# Nanobody replacements against a Streptomyces DUF4873 protein

The target is a DUF4873 domain-containing protein from Streptomyces.

Target sequence, possibly a single domain: MAKDYESEAHVVIDGEEFPVYARFTIYLGDGIKEWHGTLAADEPGLGFRLVSADHAQLRMPDGKEGAVLATRADSGGLISFTGTGPAPV

Starting nanobody, numbered sequentially along the chain: EVQLQESGGGLVQAGGSLRLSCAASGRTGLIFASGWFRQAPGKEREFVAEIKWLSRITYYADSVKGRFTISRDNAKNTVYLQMNSLKPEDTAVYYCAAILFGSTSFDYWGQGTQVTVSS

Predicted complex (target, then binder):
Amino acid sequence: MAKDYESEAHVVIDGEEFPVYARFTIYLGDGIKEWHGTLAADEPGLGFRLVSADHAQLRMPDGKEGAVLATRADSGGLISFTGTGPAPV
Amino acid sequence: EVQLQESGGGLVQAGGSLRLSCAASGRTGLIFASGWFRQAPGKEREFVAEIKWLSRITYYADSVKGRFTISRDNAKNTVYLQMNSLKPEDTAVYYCAAILFGSTSFDYWGQGTQVTVSS
Repeated sequence: MAKDYESEAHVVIDGEEFPVYARFTIYLGDGIKEWHGTLAADEPGLGFRLVSADHAQLRMPDGKEGAVLATRADSGGLISFTGTGPAPV
Repeated sequence: EVQLQESGGGLVQAGGSLRLSCAASGRTGLIFASGWFRQAPGKEREFVAEIKWLSRITYYADSVKGRFTISRDNAKNTVYLQMNSLKPEDTAVYYCAAILFGSTSFDYWGQGTQVTVSS
């Protein structure tokens, strides 16, 4: 089972917030929840900051946060990530 | 696909002001940046201003800094160019353009709107 989410959001790194547009999917299988997706971001250098960061959170408009690990950033402002804890829904 | 439509051009006296609008439709949640370019008769098209969609960081050509302001509406997929202290040298066709996320170039263009500044 998979459920898709799409929202304006923020990424939080070391207490700093950056606007992003998040698209992610939550997978439910055998009692284990996994989530991953992409962030669209236009802040200069944010993609490389996220790939290099030890700690990053995705903050949804309702204030819920989920820990993320960025695995890839491209030159077009798209950042691939995987969730490293509970999804922020 | 993203479709762009400019409006707000016209004839204005030197020293006057004009506000251009660029309405975006289609896949509007995917815009990385919007910009304005202009082309005067016999000249190459030149960059005027750019705004990043999410962060709203702006960039301006030196020739318009302090006189022109690019902005976007929070609730609408519309970008504006406020042009103050207009000069005859600003006379041109003004084009709205956009970069979509996943691209690094302005791939989408409007048809243009004429701005004429008389002395």

All structures and effects described here are predictions from a model, and none has been checked by experiment.

## Mutant 1: Gly29Pro and Lys52Tyr

What do Gly29Pro in CDR1 and Lys52Tyr in CDR2 do to the starting nanobody?

Prediction: The pair is expected to enhance affinity and is carried forward. Tyr52 lies against target Asp42, as lysine did, perhaps offering a broader, less mobile surface. Pro29 loses glycine's faint contact with target Tyr21, which binder Leu30 now packs against. Either replacement could account for the gain.

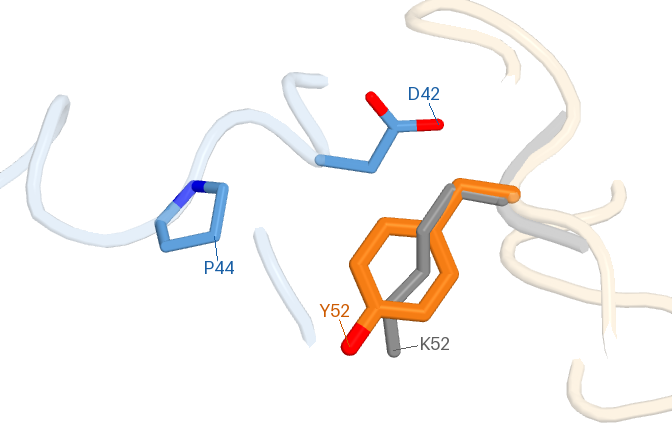
Lys52Tyr near target Asp42 and Pro44, with the old side chain gray, the new one orange and target residues blue. Dashes in these pictures mark polar contacts in a single prediction; some don't hold up in repeat predictions, and the text doesn't count them.

## Mutant 2: Leu54Ala and Phe101Leu

How does the best design so far respond to Leu54Ala and Phe101Leu?

Prediction: It becomes far less likely to bind, by the model. Leu54 covers target Pro19, Val20 and Asp42, while Phe101 in CDR3 rests on target Ala40, Ala41, Asp42, Gly77 and Leu78. The mutant cannot be placed reliably, but smaller side chains would plausibly leave these largely nonpolar patches underfilled.

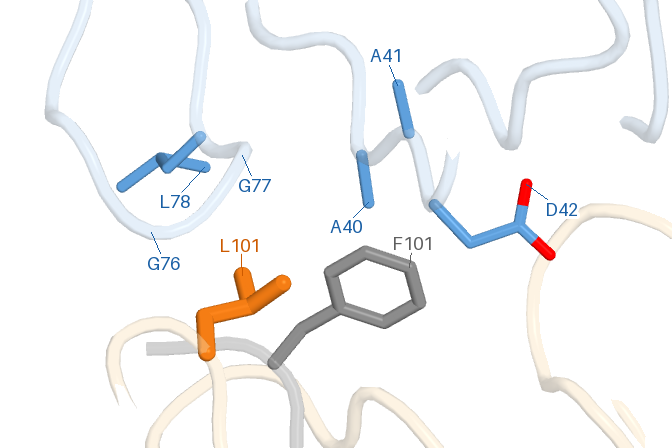
Phe101Leu among target Ala40, Ala41, Asp42, Gly77 and Leu78.

## Mutant 3: Leu30Met, Ser103His and Thr104Gln

What follows from combining Leu30Met, Ser103His and Thr104Gln?

Prediction: This mutant scores far below the best design so far and has no dependable bound structure. Beforehand, Leu30 leans on target Tyr21, Ser103 grazes target Gly76, and Thr104 grazes target Ser75 and Gly76. Longer side chains may fit poorly here, though these modest contacts do not explain so large a loss.

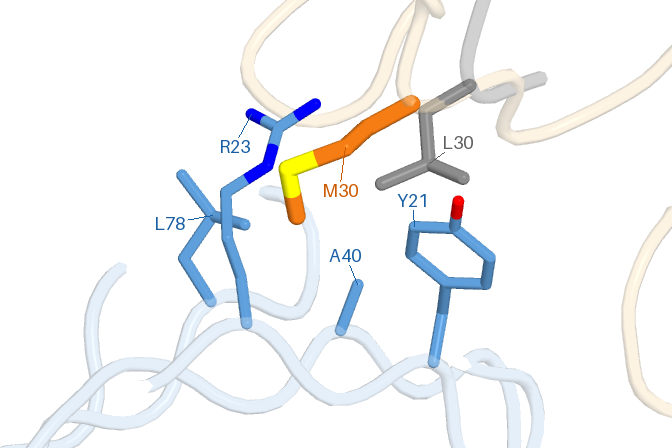
Leu30Met with target Tyr21, Arg23, Ala40 and Leu78.

## Mutant 4: Ser103Leu

What does the nonpolar replacement Ser103Leu do alone?

Prediction: It is predicted to destabilize the complex and is dropped. Serine and leucine both merely brush target Gly76, so the contacts offer no explanation. Leucine may simply have nowhere to bury its side chain.

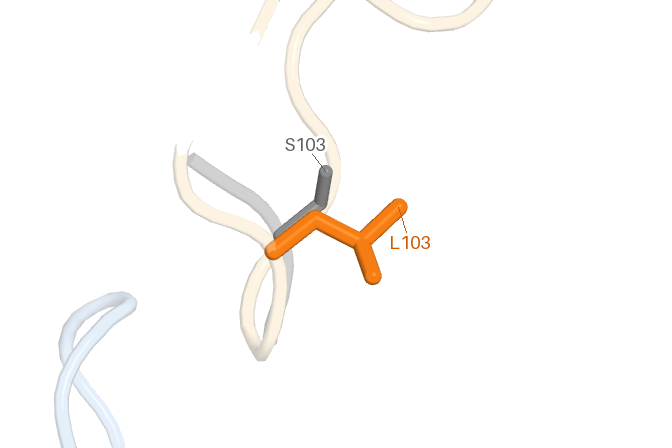
Ser103Leu, with no target residue near enough to draw.

## Mutant 5: Trp53Arg

How does Trp53Arg, which exchanges an aromatic side chain for a charged one, fare?

Prediction: The mutant is predicted to bind more tightly and becomes the best design so far. Position 53 keeps its backbone hydrogen bond to target Asp42, and arginine adds a salt bridge with target Glu8. Binder Pro29 also settles against target Tyr21. A positive charge probably suits this acidic neighborhood.

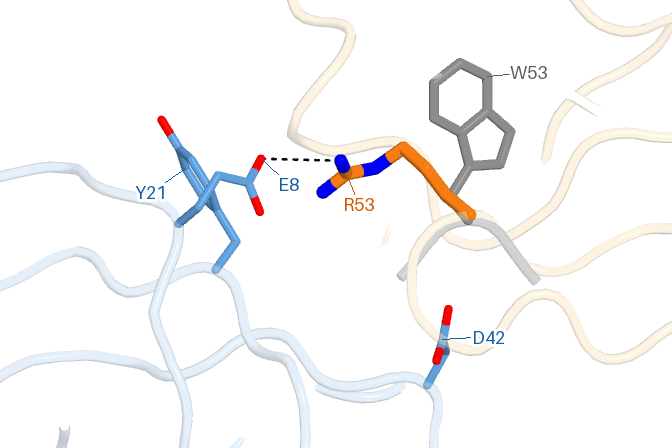
Trp53Arg with target Glu8, Tyr21 and Asp42.

## Mutant 6: Phe32Arg, Ser34Thr and Ser55Thr

What is the joint effect of Phe32Arg, Ser34Thr and Ser55Thr?

Prediction: They are predicted to stabilize the complex, and all are kept. Whereas Phe32 lies against target Asp42, Arg32 hydrogen-bonds to the backbone of target Ser75 and contacts Gly76 beside it. Thr55 preserves serine's hydrogen bonds to target Asp42 and adds packing against that residue and target Glu43, plausibly through its extra methyl group.

Position 34 makes no lasting contact in either form, and binder Leu30 leaves target Tyr21. The new contacts at 32 and 55 may explain the gain, but neither replacement is tested alone.

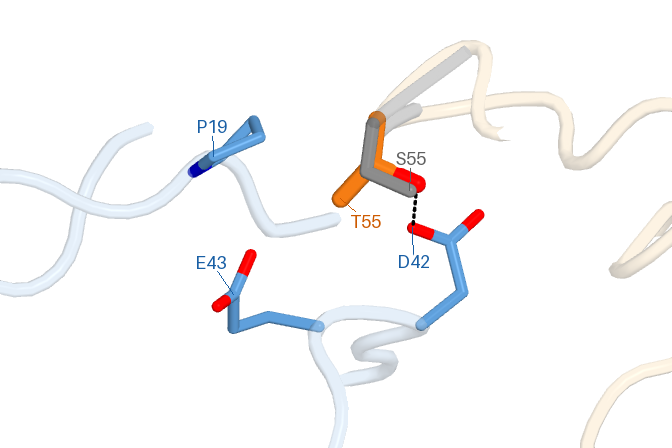
Ser55Thr beside target Pro19, Asp42 and Glu43.

## Mutant 7: Ser105Asp

What happens when Ser105Asp adds a negative charge to CDR3?

Prediction: Expected affinity is essentially unchanged, and Ser105 stays. Neither side chain steadily touches the target, which probably explains the indifference.

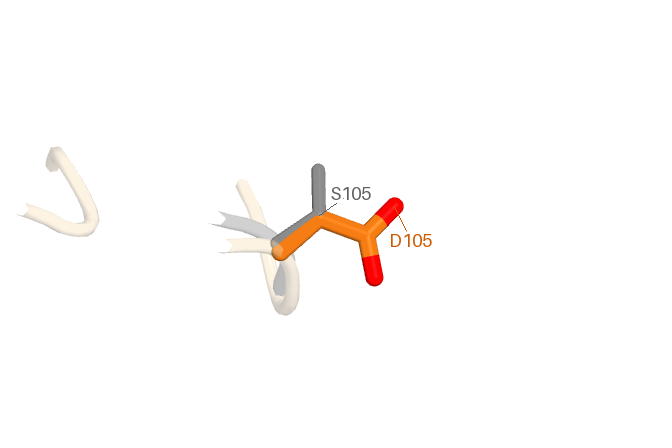
Ser105Asp, with no target residue within drawing range.

## Mutant 8: Thr55Asn, Phe101Asn and Gly102Met

How do Thr55Asn, Phe101Asn and Gly102Met affect the complex?

Prediction: They are expected to reduce affinity sharply, and no trustworthy pose emerges. Three interactions are at risk: Thr55's hydrogen bonds to target Asp42, Phe101's nonpolar packing, and Gly102's backbone bond to the backbone of target Gly76. Having no side chain may be what lets glycine approach so closely.

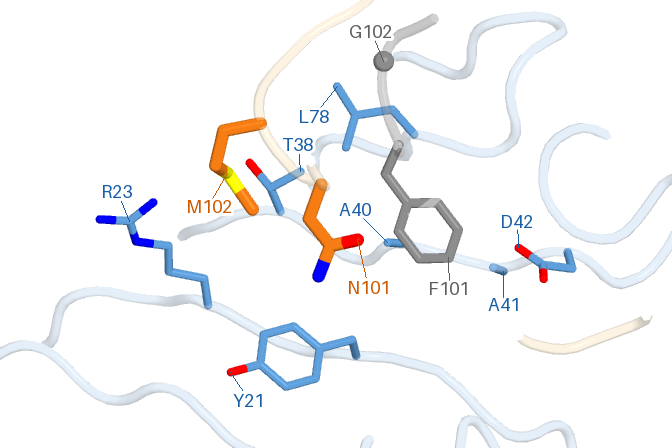
Phe101Asn and Gly102Met with target residues including Ala40, Ala41, Asp42 and Leu78.

## Mutant 9: Leu30Phe, Leu54Lys, Ile57Leu and Ser103Ala

Where does a mutant with Leu30Phe, Leu54Lys, Ile57Leu and Ser103Ala stand?

Prediction: It scores far below the best design so far, with its placement unresolved. Before the change, Leu30 contacts target Arg23, Ile57 rests on target Pro44, and Ser103 skims target Gly76. Putting a charged lysine where Leu54 meets target Pro19 and Val20 is a plausible cause, though the other replacements may contribute.

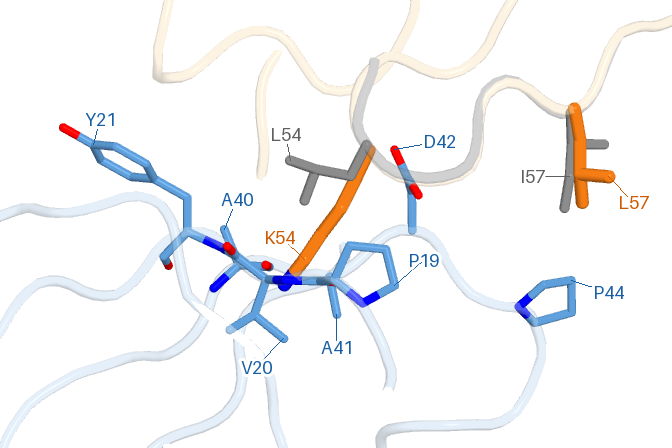
Leu54Lys and Ile57Leu, overlaid on the earlier pose, near target Pro19, Val20, Asp42 and Pro44.

## Mutant 10: Arg53Leu and Phe101Ile

What comes of two aliphatic replacements, Arg53Leu and Phe101Ile?

Prediction: The mutant is predicted to bind much more weakly and lacks a reliable pose. Leucine cannot reproduce Arg53's salt bridge with target Glu8. Isoleucine, although hydrophobic, may not span target Ala40 and Leu78 as the flat ring of Phe101 does.

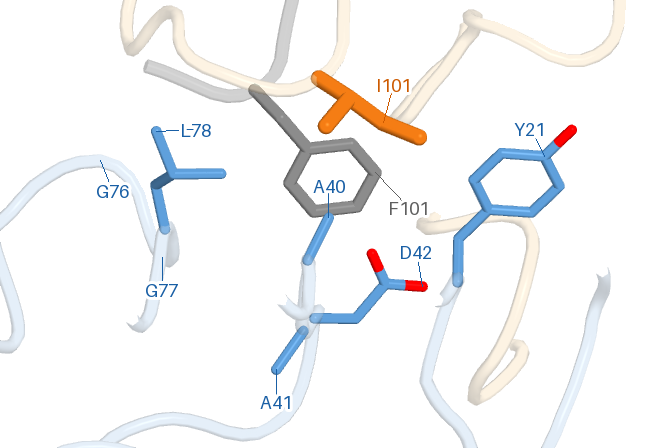
Phe101Ile among target Ala40, Ala41, Asp42, Gly77 and Leu78.

## Mutant 11: Ala33Thr, Tyr52Arg and Thr55Arg

What results from Ala33Thr together with Tyr52Arg and Thr55Arg?

Prediction: By the model, this mutant is far less likely to bind, and its position is uncertain. Ala33 has no lasting target contact, but Tyr52 and Thr55 both sit against target Asp42. Despite its complementary charge, arginine may be too long to replace Thr55's close hydrogen bonding.

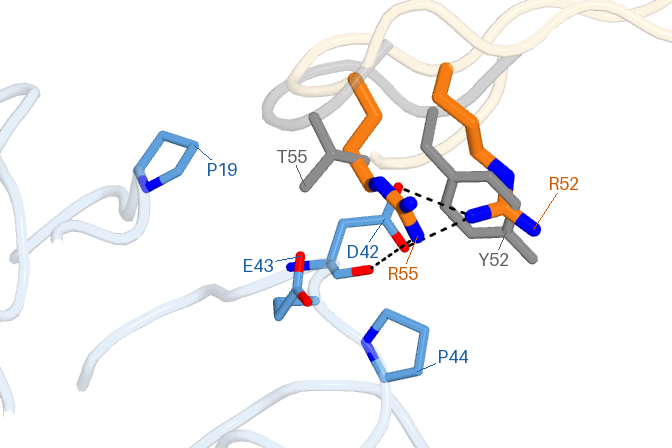
Thr55Arg and Tyr52Arg with target Pro19, Asp42, Glu43 and Pro44.

## Mutant 12: Ile57Phe, Gly102Asp, Ser103Asn and Thr104Ser

How does the design respond to Ile57Phe, Gly102Asp, Ser103Asn and Thr104Ser?

Prediction: The set is predicted to destabilize the complex severely, leaving no convincing arrangement. Ile57 normally meets target Pro44, while binder residues 102 to 104 run along target Ser75 and Gly76. Aspartate could disrupt Gly102's backbone pairing with that loop, though its effect cannot be separated from the rest.

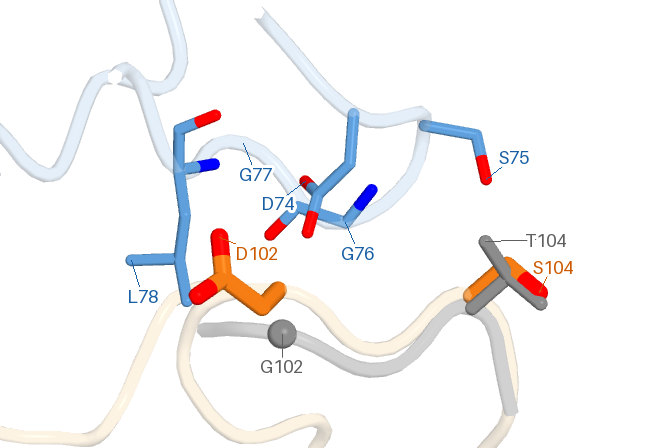
Gly102Asp and Thr104Ser, overlaid on the earlier pose, beside target Asp74 through Leu78.

## Mutant 13: Arg27Glu, Tyr52Trp, Leu54Ile and Ser103Tyr

What is the net effect of Arg27Glu, Tyr52Trp, Leu54Ile and Ser103Tyr?

Prediction: They are expected to reduce affinity greatly. Arg27Glu removes a positive charge near target Arg23 but forms no steady contact. Trp52 still meets target Asp42, Ile54 keeps leucine's contacts and adds target Ala40, and Tyr103 only grazes target Gly76, as serine does.

Elsewhere, binder Pro29, Leu30 and Arg53 lose their respective contacts with target Tyr21, Arg23 and Glu8. The new shapes may preserve local contacts while displacing their neighbors.

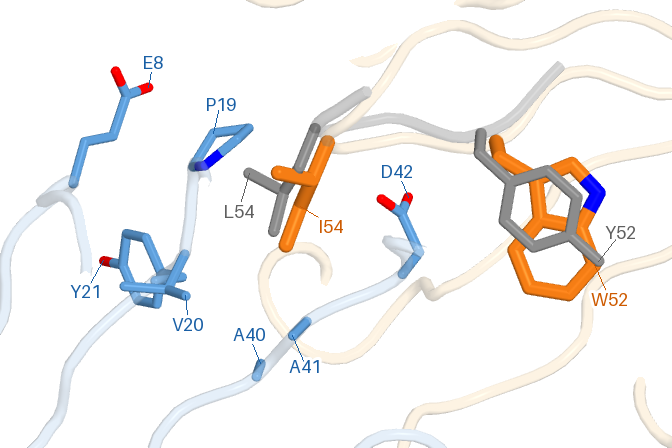
Leu54Ile and Tyr52Trp with target residues including Pro19, Val20, Ala40 and Asp42.

## Mutant 14: Leu30Ile, Arg32Lys, Leu54Ser and Phe101Met

How do Leu30Ile, Arg32Lys, Leu54Ser and Phe101Met fare together?

Prediction: The mutant scores far below the best design so far and cannot be positioned with confidence. Serine and methionine probably fill the nonpolar patches less well than Leu54 and Phe101. Leu30's contact with target Arg23 and Arg32's bond to the backbone of target Ser75 may also suffer.

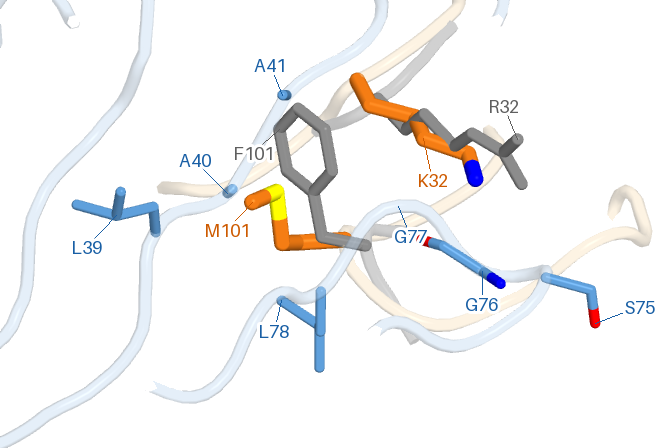
Phe101Met and Arg32Lys, overlaid on the earlier pose, near target Ala40, Ser75, Gly76 and Leu78.

## Mutant 15: Ala33Thr, Arg56Gly, Leu100Met and Ser103Asp

What happens with Ala33Thr, Arg56Gly, Leu100Met and Ser103Asp?

Prediction: This mutant is predicted to bind more tightly and becomes the best design so far. Before and after, positions 33 and 56 lack steady target contacts, while 100 and 103 just brush target Gly76. Binder Leu30 regains target Tyr21, and Arg53 loses its salt bridge with target Glu8. These contacts do not clearly explain the gain, which may reflect altered loop shape.

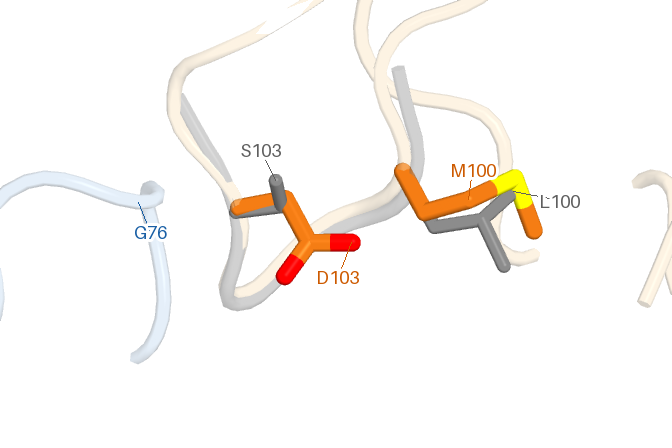
Leu100Met and Ser103Asp near target Gly76.

## Mutant 16: Tyr52Gln

What does Tyr52Gln do by itself?

Prediction: It is expected to reduce affinity, so Tyr52 remains. Both residues pack against target Asp42. The identity of the partner therefore cannot explain the loss, but a rigid ring may cover it better than a flexible amide side chain.

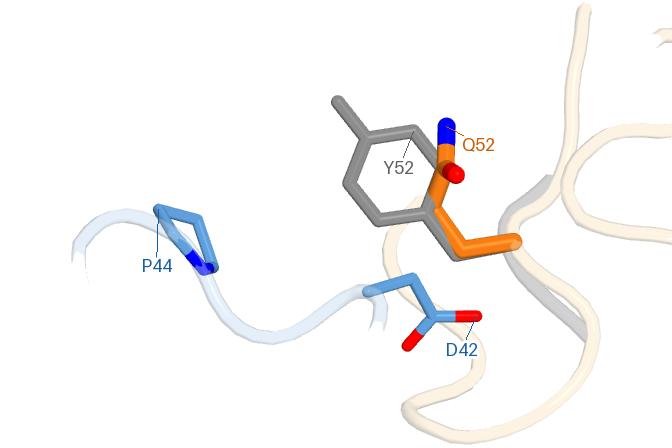
Tyr52Gln beside target Asp42 and Pro44.

## Mutant 17: Pro29Leu, Leu54Ile and Phe101Ala

What follows from Pro29Leu, Leu54Ile and Phe101Ala?

Prediction: The model finds this mutant much less likely to bind and gives it no dependable pose. Alanine removes the whole Phe101 ring, probably leaving a gap. The other replacements may disturb Pro29's packing on target Tyr21 and Leu54's fit against target Pro19 and Val20.

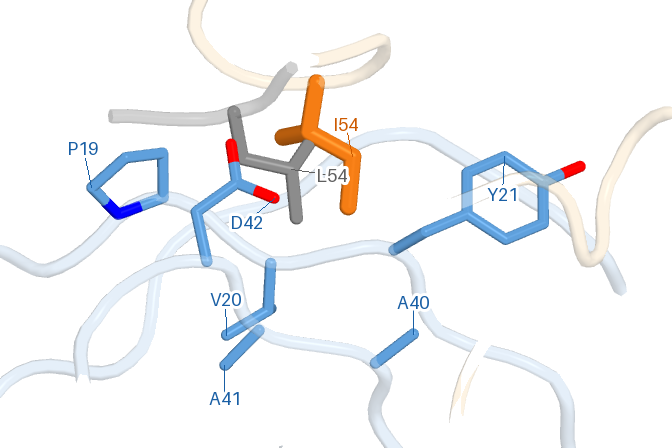
Leu54Ile with target Pro19, Val20, Tyr21 and Asp42.

## Mutant 18: Tyr52Arg and Met100Leu

How does Tyr52Arg fare alongside the reversion Met100Leu?

Prediction: The mutant is predicted to bind more weakly. Arg52 keeps tyrosine's contact with target Asp42 and adds a hydrogen bond to its backbone, while position 100 still skims target Gly76. However, binder Leu30 loses target Tyr21 and Arg23, which may outweigh the added bond.

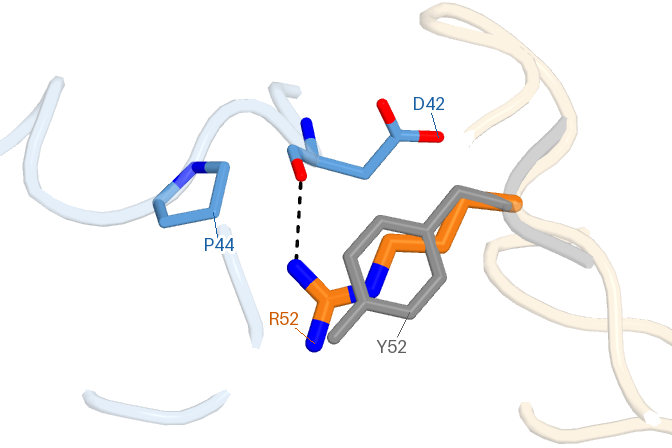
Tyr52Arg beside target Asp42 and Pro44.

## Mutant 19: Phe101Asp

What is the effect of Phe101Asp alone?

Prediction: It is predicted to destabilize the complex drastically, and no reliable bound structure remains. The ring that covers target Ala40, Ala41, Asp42, Gly77 and Leu78 gives way to a short, charged group. Lost nonpolar packing is the likely cause, perhaps compounded by repulsion from target Asp42.

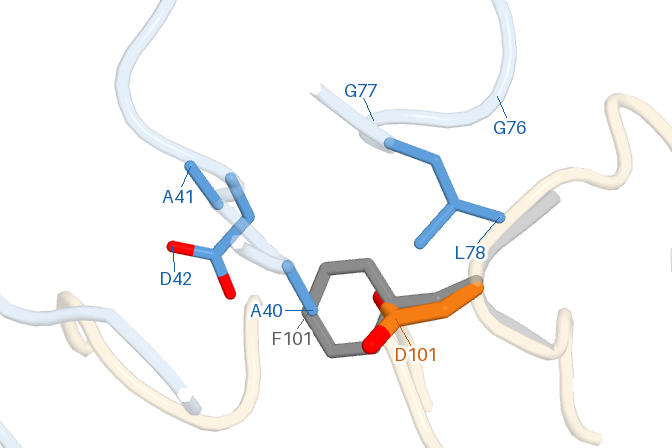
Phe101Asp, overlaid on the earlier pose, among target Ala40, Ala41, Asp42, Gly77 and Leu78.

## What this target wants from a binder

The best design overall is mutant 15, which also carries the replacements of mutants 1, 5 and 6. It scores far above the starting nanobody, and its interface is predicted with confidence.

Final sequence: EVQLQESGGGLVQAGGSLRLSCAASGRTPLIRTTGWFRQAPGKEREFVAEIYRLTGITYYADSVKGRFTISRDNAKNTVYLQMNSLKPEDTAVYYCAAIMFGDTSFDYWGQGTQVTVSS

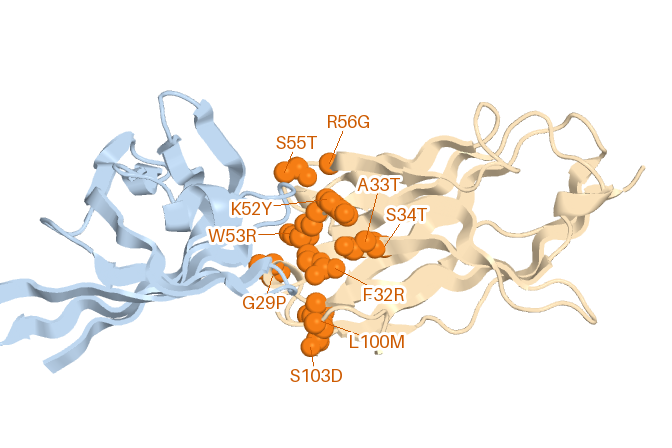
The final complex, with the target pale blue, the binder pale orange and side chains that differ from the start as orange spheres.

The predictions favor a CDR2 that surrounds target Asp42 with hydrogen bonds, from the backbone of binder residues 53 to 55 and from a small hydroxyl side chain at 55. They prefer tyrosine to glutamine at 52 and arginine to tryptophan at 53, although the final design does without Arg53's salt bridge.

They also favor closely fitted nonpolar side chains: Leu54 on target Pro19 and Val20, and Phe101 on the patch around target Ala40 and Leu78. Every mutant altering either position scores far lower, though only position 101 is tested alone. Around these, Arg32 and Gly102 bond to the backbone of the target's Ser75 and Gly76 loop, with Thr104 packed alongside. Pro29 and Leu30 cover target Tyr21, and Ile57 covers target Pro44.

By the model, the changes to avoid are replacing Phe101 and putting leucine at 103. Combined replacements also argue, less directly, against altering Leu54, adding a side chain at 102 or going larger than threonine at 55.